The target is the methylated-DNA-[protein]-cysteine S-methyltransferase DNA binding domain-containing protein from Lactobacillales.

Target sequence: MAEITENTKKILEVILNLKEGQVMSYRDVGALAGLPNGARQVSRILHSMSKKYELPWWRVVRSDRTIGLPEPAKSEQMELLKKEGISFTAQGKIIIEDELL

Starting minibinder sequence: QSLAAQGTTEEQLEDYYDALLLFGVIASSPESRKLELARFFVRFFQERGWDVFLFLEDVKPDSEPEDYREMVRLVREVLQ

Predicted complex (target, then binder):
């Protein structure tokens, strides 16, 4: 059995610190955790640990601010994000309003 | 290491990351939803020229055994 690595702990910390209304790409989670090429490790952790650690997996999105999951999972992730105050364009792209505030 | 980790474009890499995420958060779903997922994974991987069974081997170590076996069974059914 492998111990949780230091890199895994850093990535988990970044994911767990995502707040309601925040989204981040796989790449940016990795970069914030100190792993500029860590997108693969991020996806791996979301796969293996989201259930166990109750990770806010829906807050991790594609770099172009879209949801790449198929229906019905796409709508489910969108609803989770909408409940947190996230808005979407008619084309399904996440609207980032920080610049307007 | 996964097959999609060898992808050439960021879009292809994120496609594989999305597949990993989907499998991890919904693999324990009811059977009706698991069948929809199996159909998705088969189509998704075929469209990209990827081997769905290599993906299944990649997710096996981190999966609950019963959920994993059911998904493998359903993927095989879809491919028949």
């Amino acid at each position: 059995m492998a111990e949780i690595t230091e890199n895994t702990k850093k990535i988990l910390e970044v994911i767990l610190n995502l707040k309601e209304g925040q989204v981040m790409s796989y790449r940016d989670v990795g970069a914030l955790a100190g792993l500029p090429n860590g997108a693969r490790q991020v996806s791996r952790i979301l796969h293996s640990m989201s259930k166990k650690y109750e990770l806010p997996w829906w807050r991790v999105v594609r770099s172009d601010r879209t949801i790449g999951l198929p229906e019905p999972a796409k709508s489910e992730q969108m609803e989770l994000l909408k409940k947190e105050g996230i808005s979407f364009t008619a084309q399904g792209k996440i609207i980032i309003e920080d610049e307007l505030l | 290491q996964s097959l999609a980790a060898q992808g050439t474009t960021e879009e292809q890499l994120e496609d594989y990351y999305d597949a990993l995420l989907l499998f991890g958060v919904i693999a324990s779903s009811p059977e009706s939803r698991k069948l929809e997922l199996a159909r998705f994974f088969v189509r998704f991987f075929q469209e990209r020229g990827w081997d769905v069974f290599l993906f299944l081997e990649d997710v096996k170590p981190d999966s609950e055994p019963e959920d994993y076996r059911e998904m493998v069974r359903l993927v095989r059914e879809v491919l028949q």

All structures and binding outcomes here are computed predictions, not measurements.

Round 1 makes the binder mutation Leu21→Tyr, and predicted affinity decreases sharply relative to the starting design. Leu21, in the binder's first helix, rests against the target's Trp57, whereas the tyrosine variant cannot be placed reliably on the target. A larger, more polar ring probably fits poorly here. The template, meaning the best design so far, remains the starting sequence.

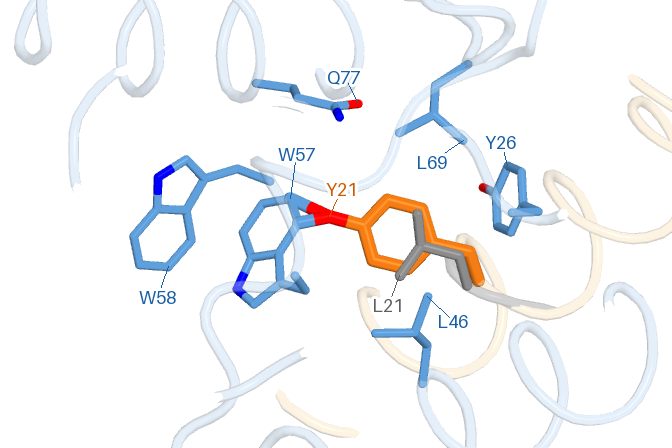
Leu21→Tyr near the target's Tyr26, Trp57 and Leu69, with the old side chain gray, the new one orange and target residues blue. Here and below, any dashes link polar atoms that lie close in one sampled model; the description keeps to bonds found in a majority of the models.

Round 2 pairs Gln1→Leu with Arg33→Gln and ranks about the same, so neither is kept. Binder residue 1 loses a glancing contact with the target's Arg40, and residue 33, in the second helix, gives up its salt bridge to the target's Glu76. That bridge appears to be dispensable.

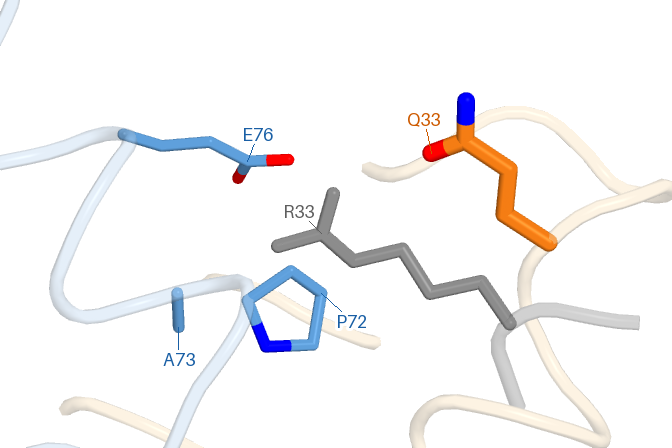
Arg33→Gln beside the target's Pro72, Ala73 and Glu76.

Round 3 tries Tyr17→Asp and Leu20→Ile in the first helix, leaving predicted affinity essentially level and the template unchanged. Asp17 loses tyrosine's packing against the target's Ala39 but adds a salt bridge to its Arg40 and a hydrogen bond to its Ser43. Ile20 still lies against the target's His47, without leucine's backbone hydrogen bond. Gains and losses may be cancelling.

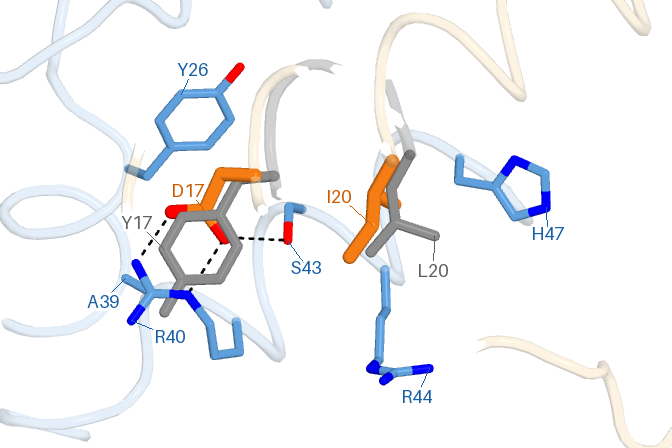
Tyr17→Asp and Leu20→Ile facing the target's Arg40, Ser43 and His47.

In round 4, Glu11→Tyr with Leu21→Val ranks lower and is set aside. Binder residue 11 keeps its backbone hydrogen bond to the target's Arg62, and Val21 touches the target's Tyr26 and Leu69 as well as Trp57. These contacts do not explain the decline.

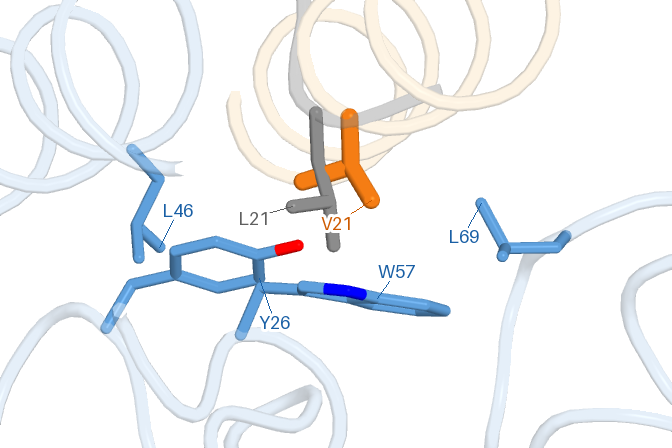
Leu21→Val among the target's Tyr26, Leu46, Trp57 and Leu69.

Round 5 combines Glu14→Arg with Tyr17→Asp and ranks far worse. In the template, which stays, Glu14 lies against the target's Arg62 and hydrogen-bonds to its Ser63. The variant has no dependable binding geometry, perhaps because a new arginine beside Arg62 brings like charges together.

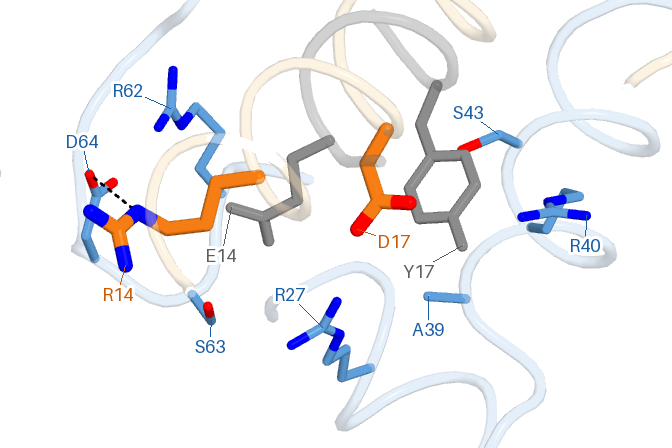
Glu14→Arg and Tyr17→Asp near the target's Arg40, Arg62 and Ser63.

Round 6 makes Tyr17→Asp alone, and the modelled interface improves, so Asp17 enters the template. Tyrosine spreads across the target's Tyr26, Ala39, Arg40 and Ser43. Aspartate keeps the Tyr26 and Ser43 contacts and hydrogen-bonds to the serine, suggesting that a short acid suits this polar, positively charged patch. By comparison, Ile20 probably cancels the benefit in round 3, and Arg14 is the likely liability in round 5.

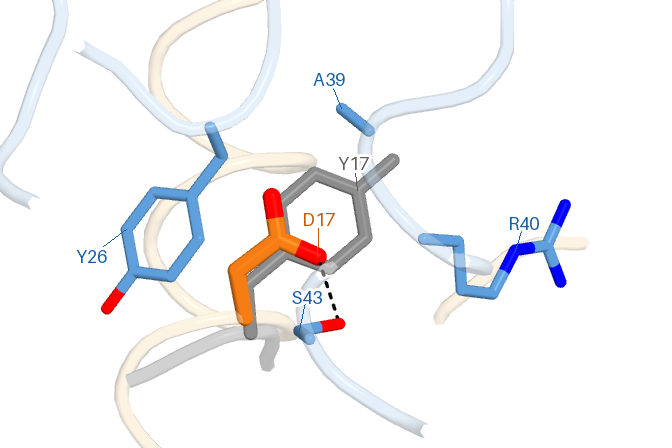
Tyr17→Asp with the target's Tyr26, Ala39, Arg40 and Ser43.

With Ala4→Tyr and Phe40→Met in round 7, predicted affinity increases, and both are carried forward. Binder residue 4, in a loop, has no lasting target contact in either form. In the second helix, Phe40 lies on the target's Glu71 and Pro72, while Met40 meets Pro70, Glu71 and Ala73. A flexible chain may follow this surface more easily than a rigid ring, though the pairing prevents crediting either mutation.

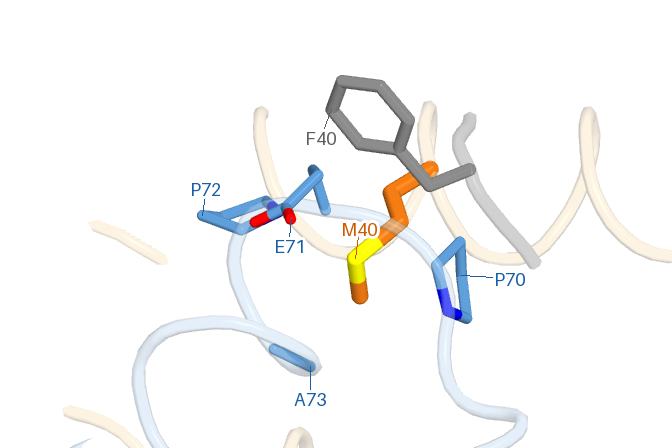
Phe40→Met beside the target's Pro70, Glu71, Pro72 and Ala73.

Round 8 applies Leu21→Tyr to the updated template, and the variant ranks far lower and is dropped. Leucine now sits among the target's Leu46, Trp57 and Leu69, whereas tyrosine loses the Leu46 contact. As round 1 suggests, this hydrophobic pocket seems ill suited to a bulky ring carrying a hydroxyl.

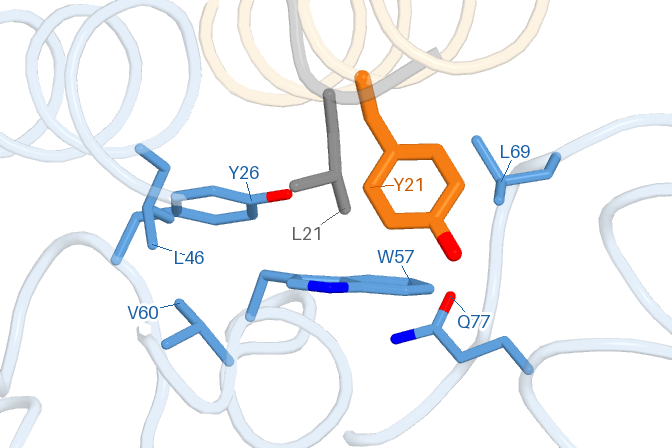
Leu21→Tyr among the target's Leu46, Trp57, Val60 and Leu69.

Round 9 introduces Leu22→Tyr and Ser63→Leu into the binder; the modelled interface deteriorates, and the template stands. Tyr22 extends leucine's contact with the target's Pro70 to Leu69 and Ala73. Meanwhile, the binder's Ser63, a loop residue that hydrogen-bonds to the target's His47, gives way to a leucine that only grazes it. Either crowding or the lost bond could be responsible.

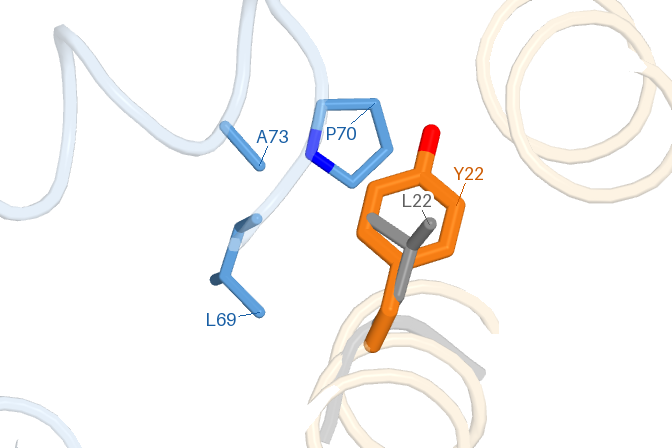
Leu22→Tyr near the target's Leu69, Pro70 and Ala73.

Asp15→Leu, in round 10, ranks far worse and is discarded. The binder's Asp15 forms a salt bridge with the target's Arg62, and with leucine no credible complex emerges. The two side chains are of broadly similar shape, so the missing charge is the likeliest cause.

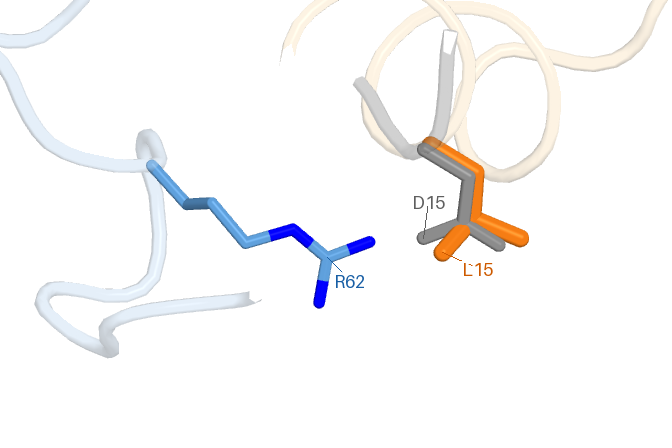
Asp15→Leu opposite the target's Arg62.

Round 11 tests Leu22→Tyr by itself, and the ranking hardly moves, so Leu22 stays. Tyrosine retains the contact with the target's Pro70 and also reaches Ala73. This site evidently has room for a ring, which points to the binder's Ser63→Leu as the probable cost in round 9.

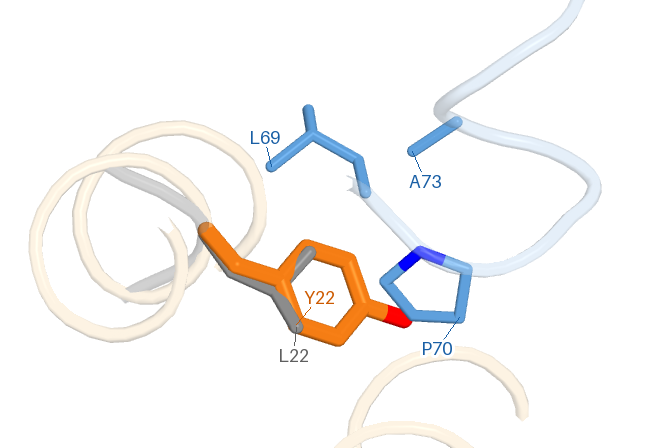
Leu22→Tyr alongside the target's Leu69, Pro70 and Ala73.

Round 12 brings Glu10→Gln together with Leu21→Phe, and predicted affinity decreases steeply, leaving the template as it is. Glu10 normally pairs with the target's Arg40 while Leu21 occupies the pocket at Trp57, but the variant's placement is too uncertain to read contacts from. The result fits a pocket that disfavors rings, although the lost charge may contribute.

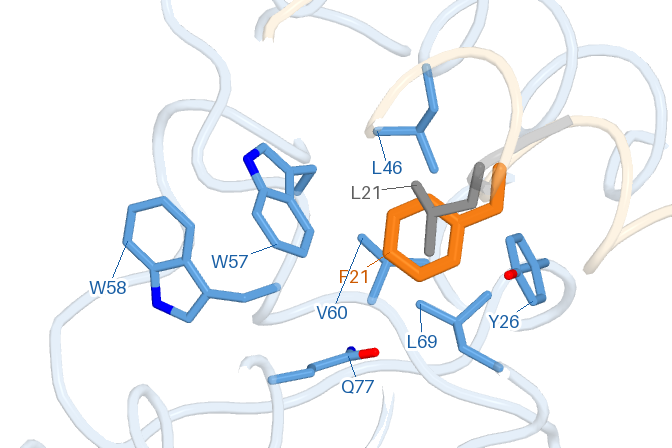
Leu21→Phe surrounded by the target's Tyr26, Leu46, Trp57 and Leu69.

In round 13, Tyr16→Gln plus Leu20→Ile ranks far lower, and neither is retained. The template's Tyr16 hydrogen-bonds to the target's Arg44, and its Leu20 lies along the target's Ser43, Arg44 and His47. The variant finds no convincing docked position. Isoleucine branches close to the backbone and may fit this helical surface less well, but the loss of Tyr16 could matter as much or more.

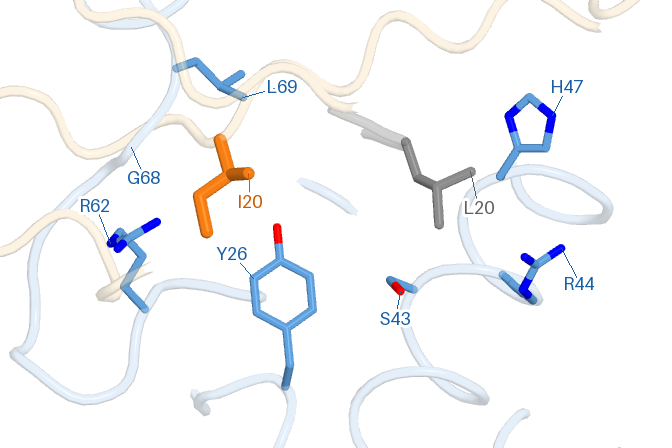
Leu20→Ile, with the variant laid onto the earlier design's pose, near the target's Ser43, Arg44 and His47.

Round 14 makes Leu13→Glu and Asp17→Thr, and the modelled interface deteriorates markedly, so the template holds. Glu13 adds a salt bridge to the target's Arg40, while Thr17 lacks both the bridge that Asp17 now makes to that arginine and its hydrogen bond to the target's Ser43. The binder's Glu10 also loses its bridge to Arg40. An acid one helical turn away apparently cannot stand in for Asp17, though either mutation could be harmful.

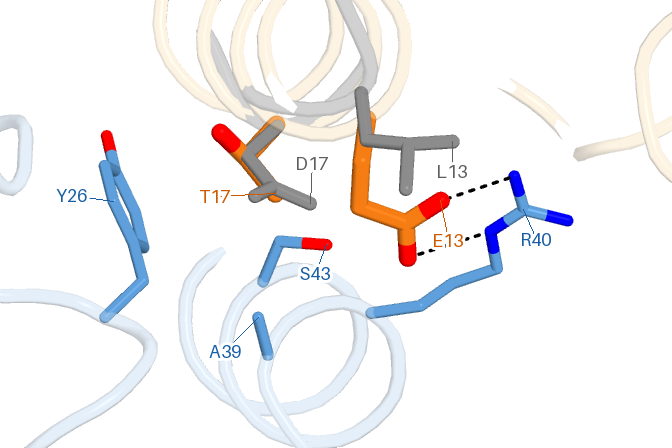
Leu13→Glu and Asp17→Thr by the target's Tyr26, Arg40 and Ser43.

Glu11→Leu and Glu14→Tyr follow in round 15, ranking far worse and going no further. Leu11 loses the backbone hydrogen bond to the target's Arg62. Tyr14 still touches that arginine and hydrogen-bonds to the target's Ser63, but glutamate's backbone-mediated bonds to this loop disappear. Together with round 5, this suggests that the loop prefers acidic partners.

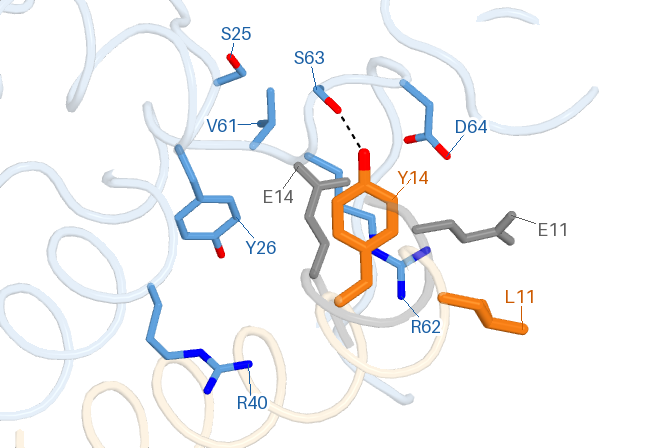
Glu11→Leu and Glu14→Tyr near the target's Arg62, Ser63 and Asp64.

Round 16 combines Leu13→Arg with Met40→Gly, ranks higher and becomes the template. Arg13 replaces leucine's packing against the target's Arg40 with a backbone hydrogen bond, while the binder's Gly40 only brushes the target's Pro70 and Glu71. Elsewhere, the binder's Ala5 and Tyr16 gain contacts with Arg40, and its Glu10 switches to the target's Ser63, but bonds to the target's Arg44 are lost. This mixed exchange does not clearly explain the gain or assign it to either mutation.

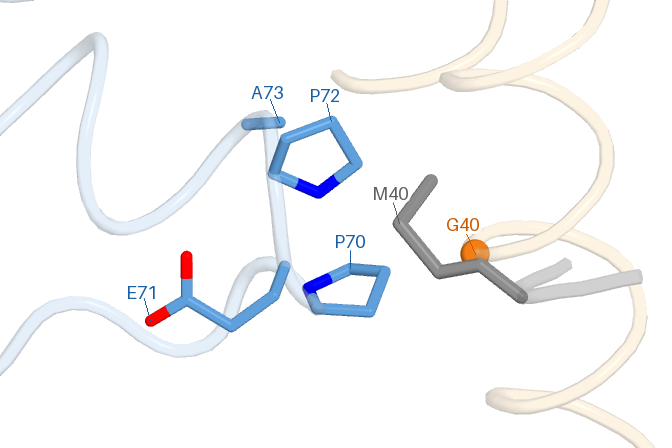
Met40→Gly next to the target's Pro70, Glu71, Pro72 and Ala73.

Round 17 introduces Gln12→Glu and Leu54→Gln, and predicted affinity is about unchanged, so neither is adopted. These binder positions, in the first and third helices, make no persistent target contact before or after, which is consistent with the neutral result.

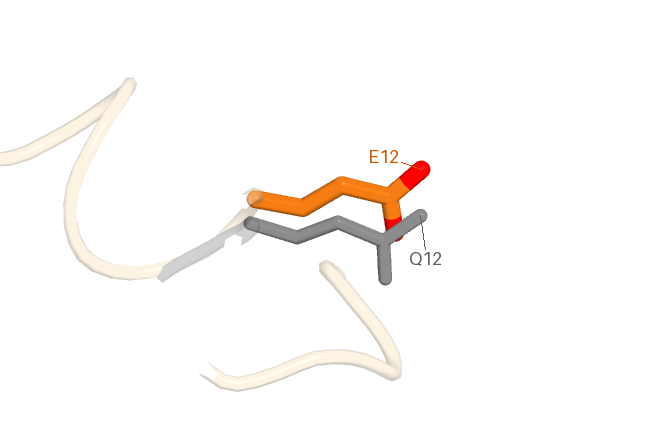
Gln12→Glu, with no target residue close enough to be drawn.

The best design overall is the template from round 16, which ranks far better than the start and has a confidently predicted interface. It carries Ala4→Tyr, Leu13→Arg, Tyr17→Asp and Phe40→Gly, the last by way of methionine.

Final sequence: QSLYAQGTTEEQREDYDDALLLFGVIASSPESRKLELARGFVRFFQERGWDVFLFLEDVKPDSEPEDYREMVRLVREVLQ

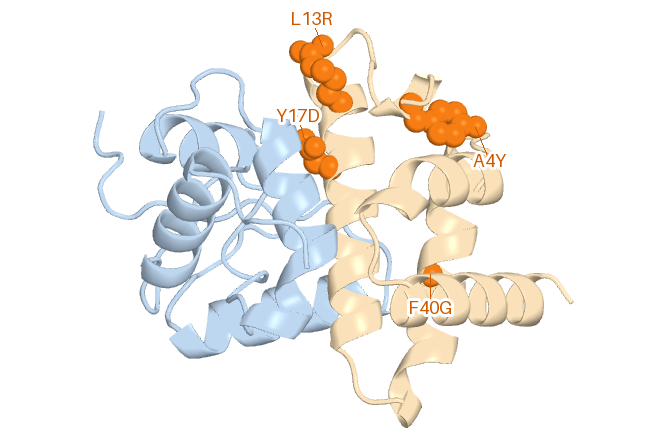
The whole final complex, with the target pale blue, the binder pale orange and side chains that differ from the start shown as orange spheres.

The predictions favor a binder whose first helix offers acids to the target's arginines and leucines to the neighboring surface. Glu14 and Asp15 engage the target loop containing Arg62 and Ser63, joined by Asp18, which is never varied here. Position 17 is best served by a short acid that reaches the target's Arg40 and Ser43. Leucine is the preferred residue of those tried at position 20, against the target's His47, and especially at position 21, in the pocket formed by its Leu46, Trp57 and Leu69. Outside that helix, the binder's Ser63 appears worth keeping as a hydrogen-bond partner for His47.

There is more freedom at binder positions 1, 12, 22, 33 and 54, and position 40 needs no large side chain. The changes to avoid, according to the predictions, are an aromatic ring at position 21 and loss of the acid at 15. On the less direct evidence of paired mutations, the same goes for replacing the acids at 14 and 17, or putting a β-branched side chain in place of leucine at 20 or 21.